The target is a PemK-like protein from Eubacteriales.

Target sequence: MITEGEIWLVNFPFEENPNQFLPRPVIVLNVDLPQILSTKVTKHDPRATDRYDTPIQYWKEANLKYPSTARVSKTVPLKLSNFIHFIGRANFNDLLKIQEMYTEFFFKHM

Starting nanobody, numbered sequentially: DVQLVESGGGLVQPGGSLRLSCAASESISRFSLTAWYRQGPGEQRELVAVILSFGTTNYADSVKGRFTISRDNAKNMVYLLMSNLRPEDTAVYYCNRLQLQPWGQGTQVTVSS

Here is the predicted structure of the unmutated complex.
């Protein structure tokens, strides 16, 4: 069972070509089956051009190999079939901050 | 599928208060991300408030400080407490899960002298 705050490797859609997928880690923000709202995780630093990029402060605890960033603007609904394997669980403070940033993103762009 | 039913609307004077209810057909685990929307006469439906599974909330600027979204997980309910109501808040109010499904009937709120 997939729950909010879990980090998974998933088949993640390309922004330019959403019919194509590549394995990427995500943080699960909201589970409302059949949709699993998930935020892309990257090892790259927060970009100055995207105010919604949110650093994952407790990345070791979450079983990530590198300091990582949640790319809140790259939050998409996924299906169970996109989920490959469990990585870890985000620290609650990181999850809360990412969720707060997503609500700001949602109000501005949705 | 979770079904959401809105209630609690009515006629209220400017400055008054009203609490809207959003009843979910299933347990709290499926009621994790809920939003209130409203649609005034001749207007597009607009987002008013959102609540996430861990209680994180956000509001449209037009209602911030006056409206409060909350959740009672034991009752499978989400509420919108509206205070200091203005004629501009007159609308049909809907609750929905962010990315799902048909809109309900909504509940009419009318703010008039």

All structures and outcomes here come from computation, not experiment.

## Step 1: Position 31

Problem: Binder Phe31, in CDR1, has no steady target contact. Does alanine in its place compromise binding?

Solution: No, it is a predicted improvement and becomes the parent. Ala31 grazes target Glu4 and Asn30, and binder Ser53 gains packing on Glu4, though Ser32 loses two hydrogen bonds. Removing the ring may let the loops settle closer.

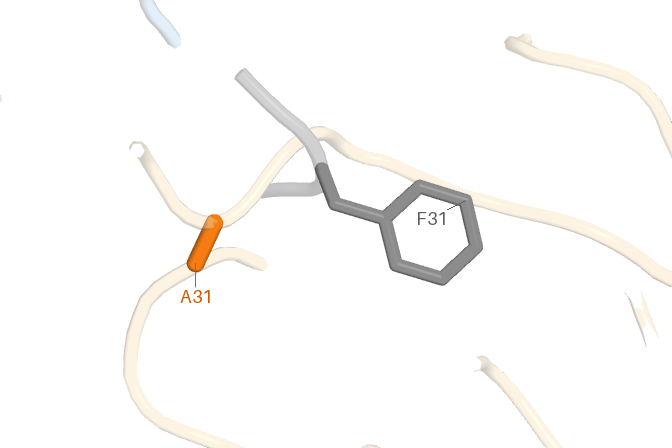
Alanine replaces Phe31, with the old side chain gray and the new orange; target residues, blue in other close-ups, are too distant to appear. These views use one predicted model apiece and draw its polar contacts as dashes; some don't hold up in repeat predictions, and the text doesn't count them.

## Step 2: Positions 33, 54, 100

Problem: Binder Leu33 hydrogen-bonds through its backbone to target Asn30, Phe54 (CDR2) rests on target Glu4, Phe92 and Leu95, and Leu100 (CDR3) has no steady contact. Would isoleucine, glycine and phenylalanine, respectively, beat the parent?

Solution: Probably not; predicted binding falls far short. Ile33 adds packing, but Gly54 loses contact, the pose shifts, and hydrogen bonds to target Gln99 and Thr103 disappear. No single substitution can be blamed.

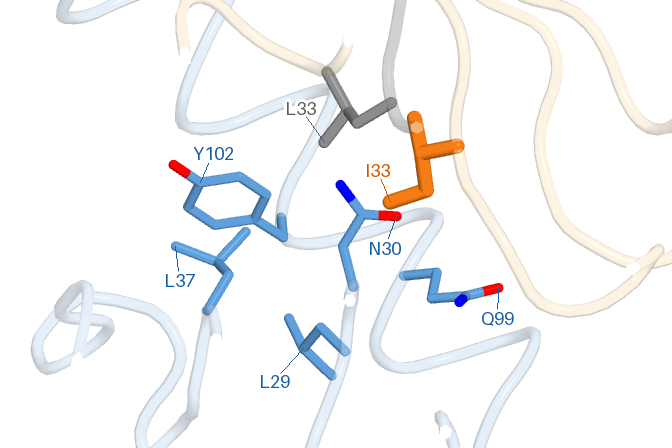
Isoleucine replaces Leu33, near target Asn30 and Gln99.

## Step 3: Positions 30, 33, 98

Problem: Are lysine in place of the binder's non-contacting Arg30, valine in place of Leu33 (bonded to target Asn30) and proline in place of Leu98 (against target Phe106) bad news?

Solution: Yes, binding is predicted to weaken. Pro98 still meets Phe106, but Val33 trades the backbone bond for packing, and binder Phe54 leaves target Phe92. These losses may contribute.

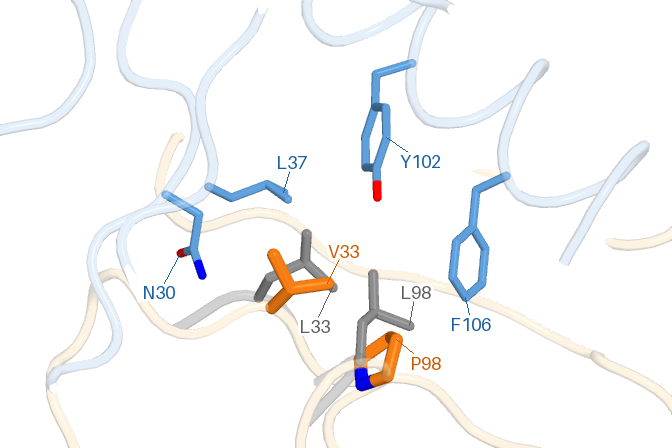
Proline replaces Leu98 and valine replaces Leu33, near target Phe106 and Asn30.

## Step 4: Positions 54, 97, 99

Problem: Binder Phe54 lies on target Phe92 and Leu95, Arg97 forms a salt bridge with target Asp32, and binder Gln99 has no steady contact. What should glutamate at 54 and phenylalanines at 97 and 99 do?

Solution: They are expected to diminish binding greatly, and no reliable pose emerges. Losing the salt bridge and putting charge on a hydrophobic patch are both plausible causes.

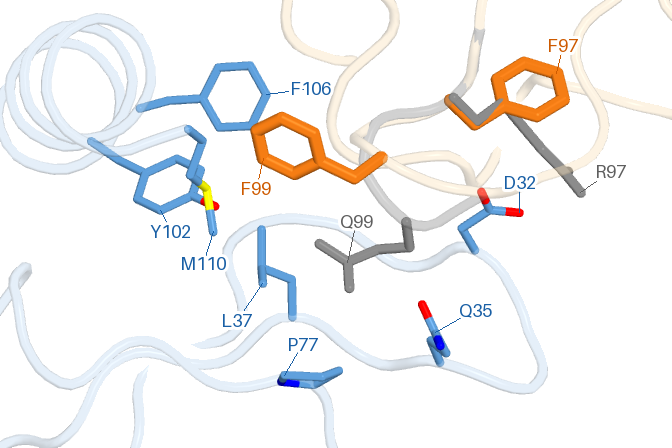
Phenylalanines replace binder Arg97 and Gln99, overlaid on the parent's pose near target Asp32 and Phe106.

## Step 5: Position 58

Problem: Binder Asn58, in CDR2, hydrogen-bonds to target Thr103 and touches Phe107. Does methionine in its place compromise binding?

Solution: Yes, severely, in the prediction, which cannot place the binder confidently. Methionine cannot supply that hydrogen bond, which this parent may need.

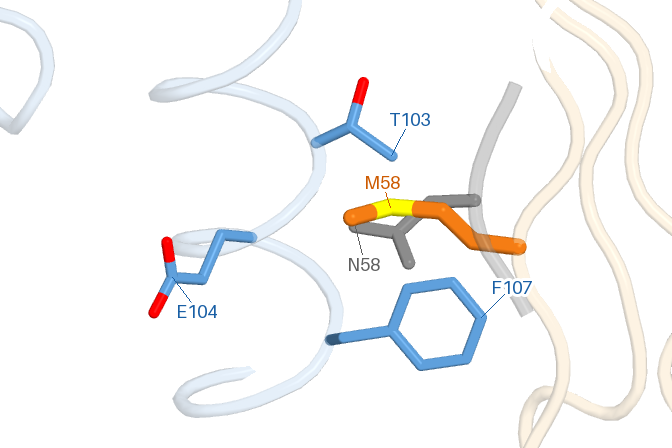
Methionine replaces Asn58, near target Thr103 and Phe107.

## Step 6: Positions 30, 31, 33

Problem: Binder Arg30 lacks steady contact, Ala31 grazes target Glu4 and Asn30, and Leu33 bonds to Asn30. Would valine, threonine and tyrosine, respectively, beat the parent?

Solution: Probably not; the variant is computed to bind less well. Tyr33 hydrogen-bonds to target Leu29 and Gln99 and packs widely, but its backbone bond goes, and binder Ser53 and Phe54 leave target Glu4. The gains apparently do not cover the losses.

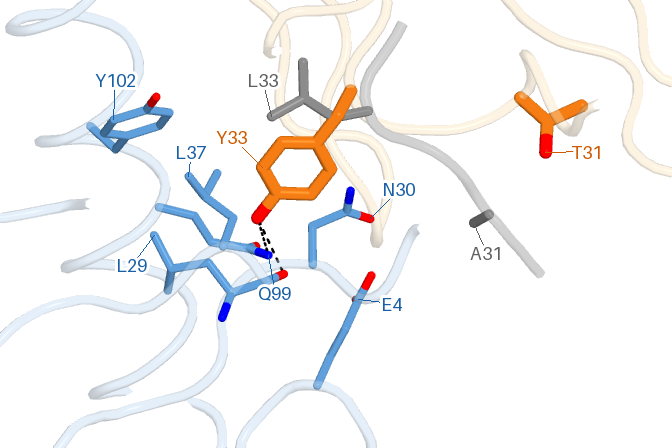
Tyrosine replaces Leu33 and threonine replaces Ala31, near target Glu4, Leu29 and Asn30.

## Step 7: Position 33

Problem: Is isoleucine alone in place of binder Leu33, whose backbone bonds to target Asn30, bad news?

Solution: Yes, predicted binding drops sharply, with no dependable pose. Branching next to the backbone may fit poorly among this parent's neighboring residues.

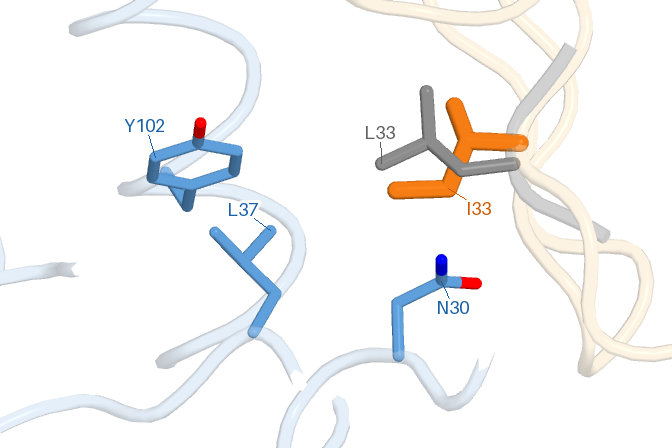
Isoleucine replaces Leu33, near target Asn30, Leu37 and Tyr102.

## Step 8: Position 56

Problem: Binder Thr56, in CDR2, hydrogen-bonds to target Gln99 and packs against Glu100. What is the expected effect of glutamate in its place?

Solution: Binding is expected to fall greatly, and the pose becomes uncertain. Repulsion from target Glu100 is a likely reason.

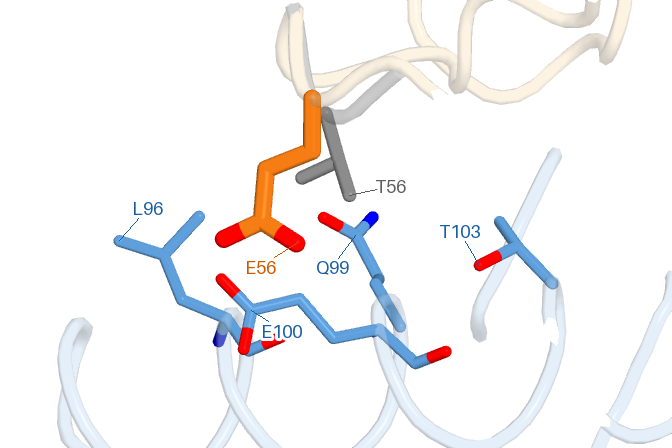
Glutamate replaces Thr56, overlaid on the parent's pose near target Gln99 and Glu100.

## Step 9: Positions 52, 59, 97

Problem: Binder Leu52 sits on target Gln99 and Thr103, Tyr59 brushes Phe107, and Arg97 pairs with Asp32. Do isoleucine, phenylalanine and serine, respectively, compromise binding?

Solution: Yes, it is predicted to decline. The first two keep their contacts, while Ser97 reduces the salt bridge to a hydrogen bond. That may contribute, along with CDR2 losing packing on target Glu4 and a bond to Gln99.

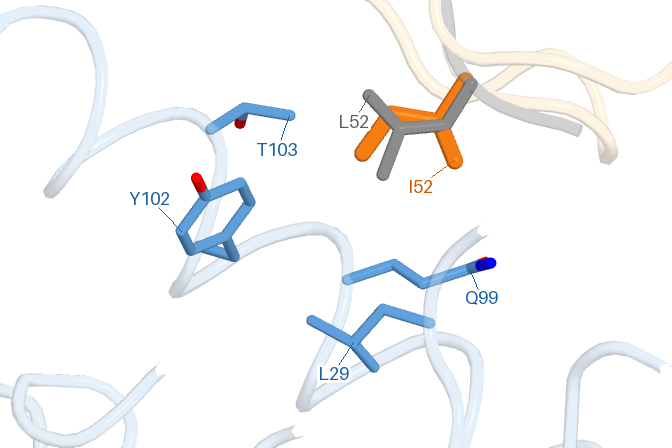
Isoleucine replaces Leu52, near target Gln99 and Thr103.

## Step 10: Positions 32, 33, 56

Problem: Binder Ser32 skims target Asn30 and Asp32, Leu33 bonds to Asn30, and Thr56 bonds to Gln99. Would alanine, isoleucine and valine, respectively, beat the parent?

Solution: Most likely, yes; predicted binding improves and all three carry forward. Ile33 keeps the backbone bond and adds packing on Asn30, while Val56 rests on target Gln99 and Glu100 without a hydrogen bond. Isoleucine fared badly alone, so its companions appear to change what fits.

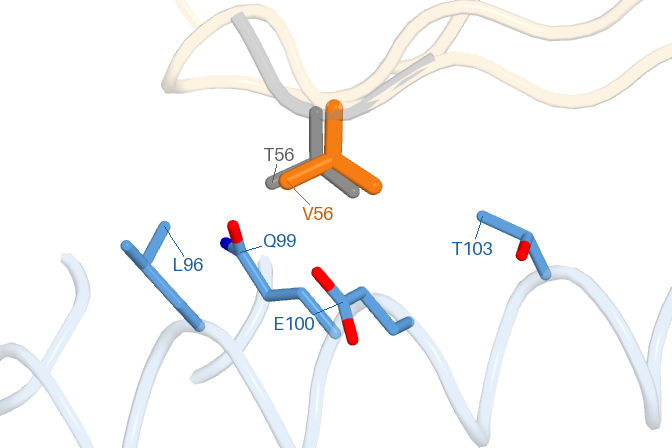
Valine replaces Thr56, near target Gln99 and Glu100.

## Step 11: Position 53

Problem: Binder Ser53, in CDR2, touches target Glu4 and hydrogen-bonds to Gln99. Is valine in its place bad news?

Solution: No, it is predicted to help and is kept. Val53 packs against Glu4 and Asn30, and binder Phe54 now reaches target Gln99. The added packing seems to outweigh the lost bond.

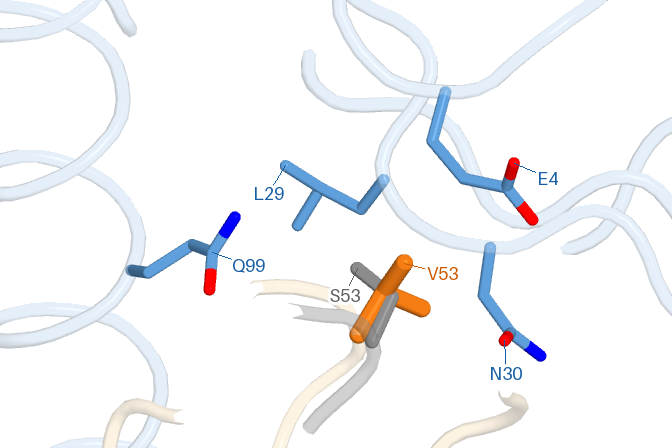
Valine replaces Ser53, near target Glu4, Asn30 and Gln99.

## Step 12: Positions 58, 99, 100

Problem: Binder Asn58 bonds to target Thr103, while binder Gln99 and Leu100 only brush target Met110 and Asp32/Gln35, respectively. What should methionine, glycine and phenylalanine at these three positions do?

Solution: They are expected to enhance binding, giving a new parent. The pose shifts: Phe100 covers target Asn30, Val31, Asp32, Gln35 and Leu37, and Met58 lies on Glu100 and Thr103. Glycine may make room for the ring, and the new pose may explain why methionine is now tolerated, but neither is tested separately.

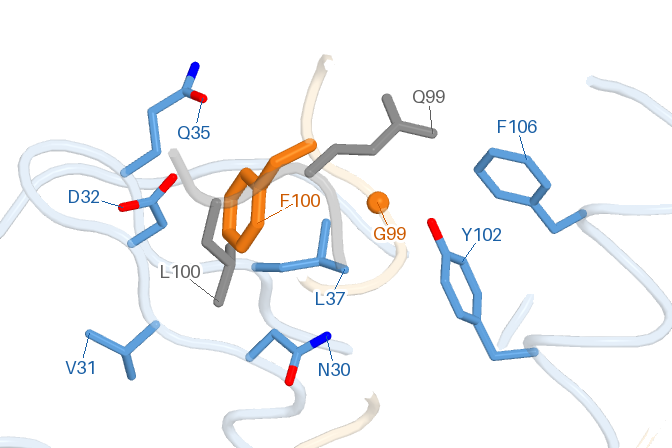
Phenylalanine replaces Leu100 and glycine replaces binder Gln99 near target Gln35 and Leu37, with the old binder overlaid on the new pose.

## Step 13: Position 52

Problem: Binder Leu52 packs against target Leu96, Gln99 and Glu100. Does tyrosine in its place compromise binding?

Solution: Yes, heavily, by prediction. Tyr52 adds a hydrogen bond to target Thr103, but the pose moves and binder Ala31 leaves target Glu4 and Phe92. The ring is probably too bulky here.

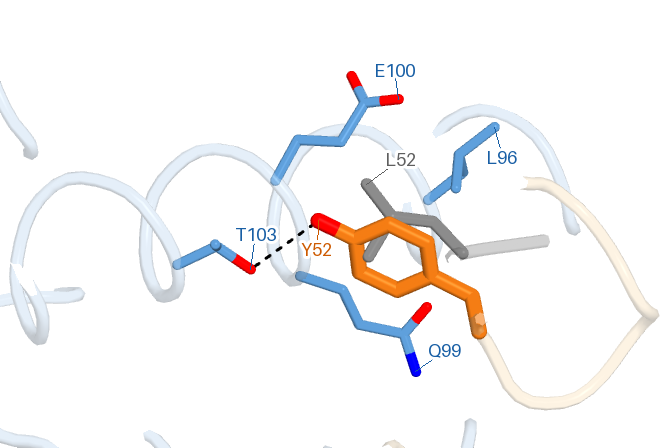
Tyrosine replaces Leu52, near target Leu96, Gln99 and Thr103.

## Step 14: Positions 32, 59, 100

Problem: Binder Ala32 touches target Glu4, Tyr59 grazes Phe107, and Phe100 spreads over Asn30, Leu37 and their neighbors. Would valine, aspartate and valine, respectively, beat the parent?

Solution: Probably not; predicted binding is far poorer, without a trustworthy pose. Losing the broad ring at 100 is a plausible cause, though the other substitutions may share the blame.

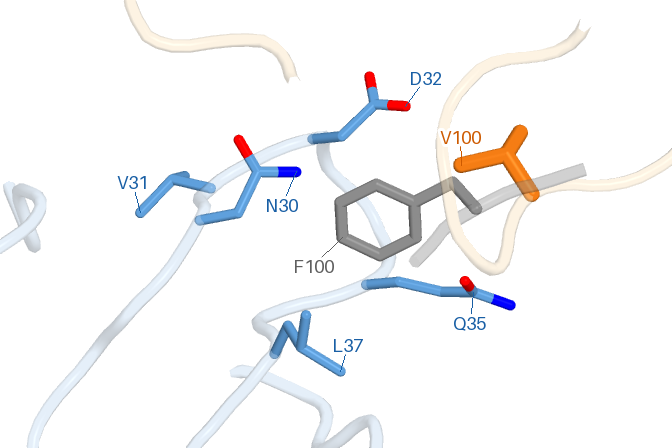
Valine replaces Phe100, near target Asn30, Gln35 and Leu37.

## Step 15: Position 54

Problem: Binder Phe54 now rests on target Phe92, Asn93 and Leu96. Is leucine in its place bad news?

Solution: Yes, the predicted loss is large. Leu54 meets target Phe92, Leu95 and Gln99 instead, while distant binder Leu98 loses its backbone bond to Asn30 and its packing on Thr103. Leucine may seat the whole binder differently.

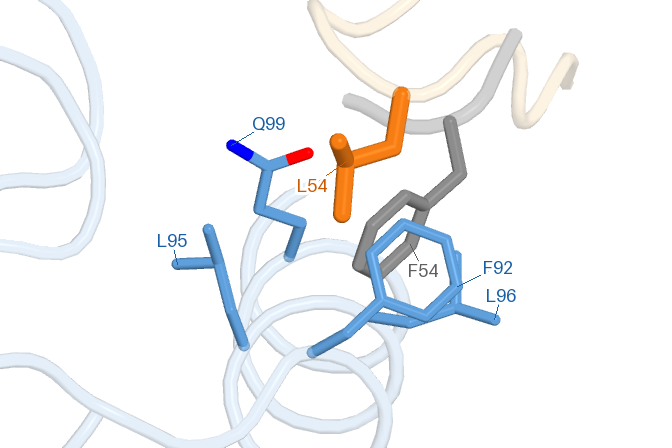
Leucine replaces Phe54 near target Phe92 and Leu95, with the old binder overlaid on the new pose.

## Step 16: Positions 34, 54, 55

Problem: Binder Thr34 and Gly55 have no steady contacts, and Phe54 lies on target Phe92, Asn93 and Leu96. What should methionine at 34, glycine at 54 and aspartate at 55 do?

Solution: They are expected to enhance binding and are kept. Gly54 only skims target Phe92, and the other two make no steady contact, so contacts do not explain the gain.

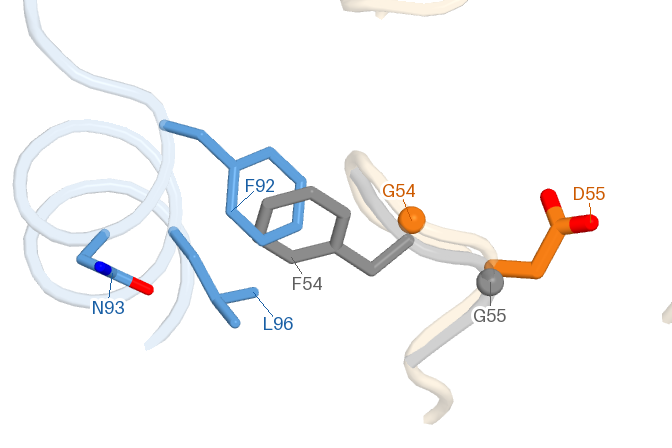
Glycine replaces Phe54 and aspartate replaces Gly55, near target Phe92, Asn93 and Leu96.

## What the predictions favor

The best design combines steps 1, 10, 11, 12 and 16. It has a confidently modelled interface and is predicted to bind far better than the start.

Final sequence: DVQLVESGGGLVQPGGSLRLSCAASESISRAAIMAWYRQGPGEQRELVAVILVGDVTMYADSVKGRFTISRDNAKNMVYLLMSNLRPEDTAVYYCNRLGFQPWGQGTQVTVSS

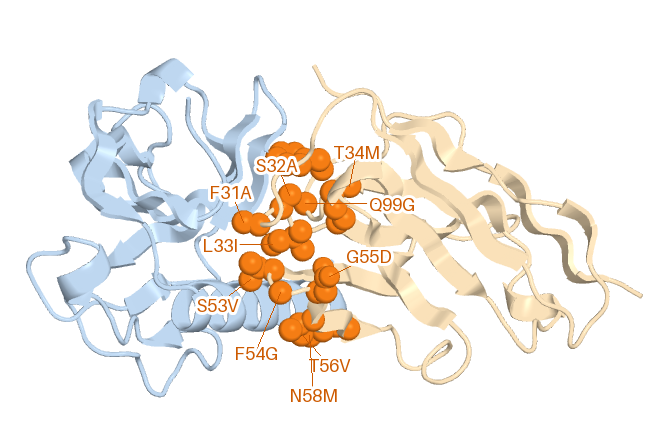
The final complex shows the target in pale blue, the binder in pale orange and side chains changed from the start as orange spheres.

Along the target's helical face, from Phe92 to Phe107, the predictions favor mostly aliphatic binder side chains: Val50, Leu52, Val53, Val56, Met58 and Leu98, with framework Tyr37 and Leu47 against target Phe106 and Phe107. On the strand side, they favor backbone hydrogen bonds from binder Ile33 and Leu98 to target Asn30, with Arg97 alongside and an aromatic ring at 100 reaching target Gln35 and Leu37. Small residues at binder 31 and 32 suit the approach to target Glu4.

The predictions argue against glutamate at binder 56, tyrosine at 52 and leucine at 54, and both variants that replace Arg97 fare worse. Ile33, Met58 and Gly54 each appear in both weaker and stronger predicted binders, so they are favored only in suitable combinations.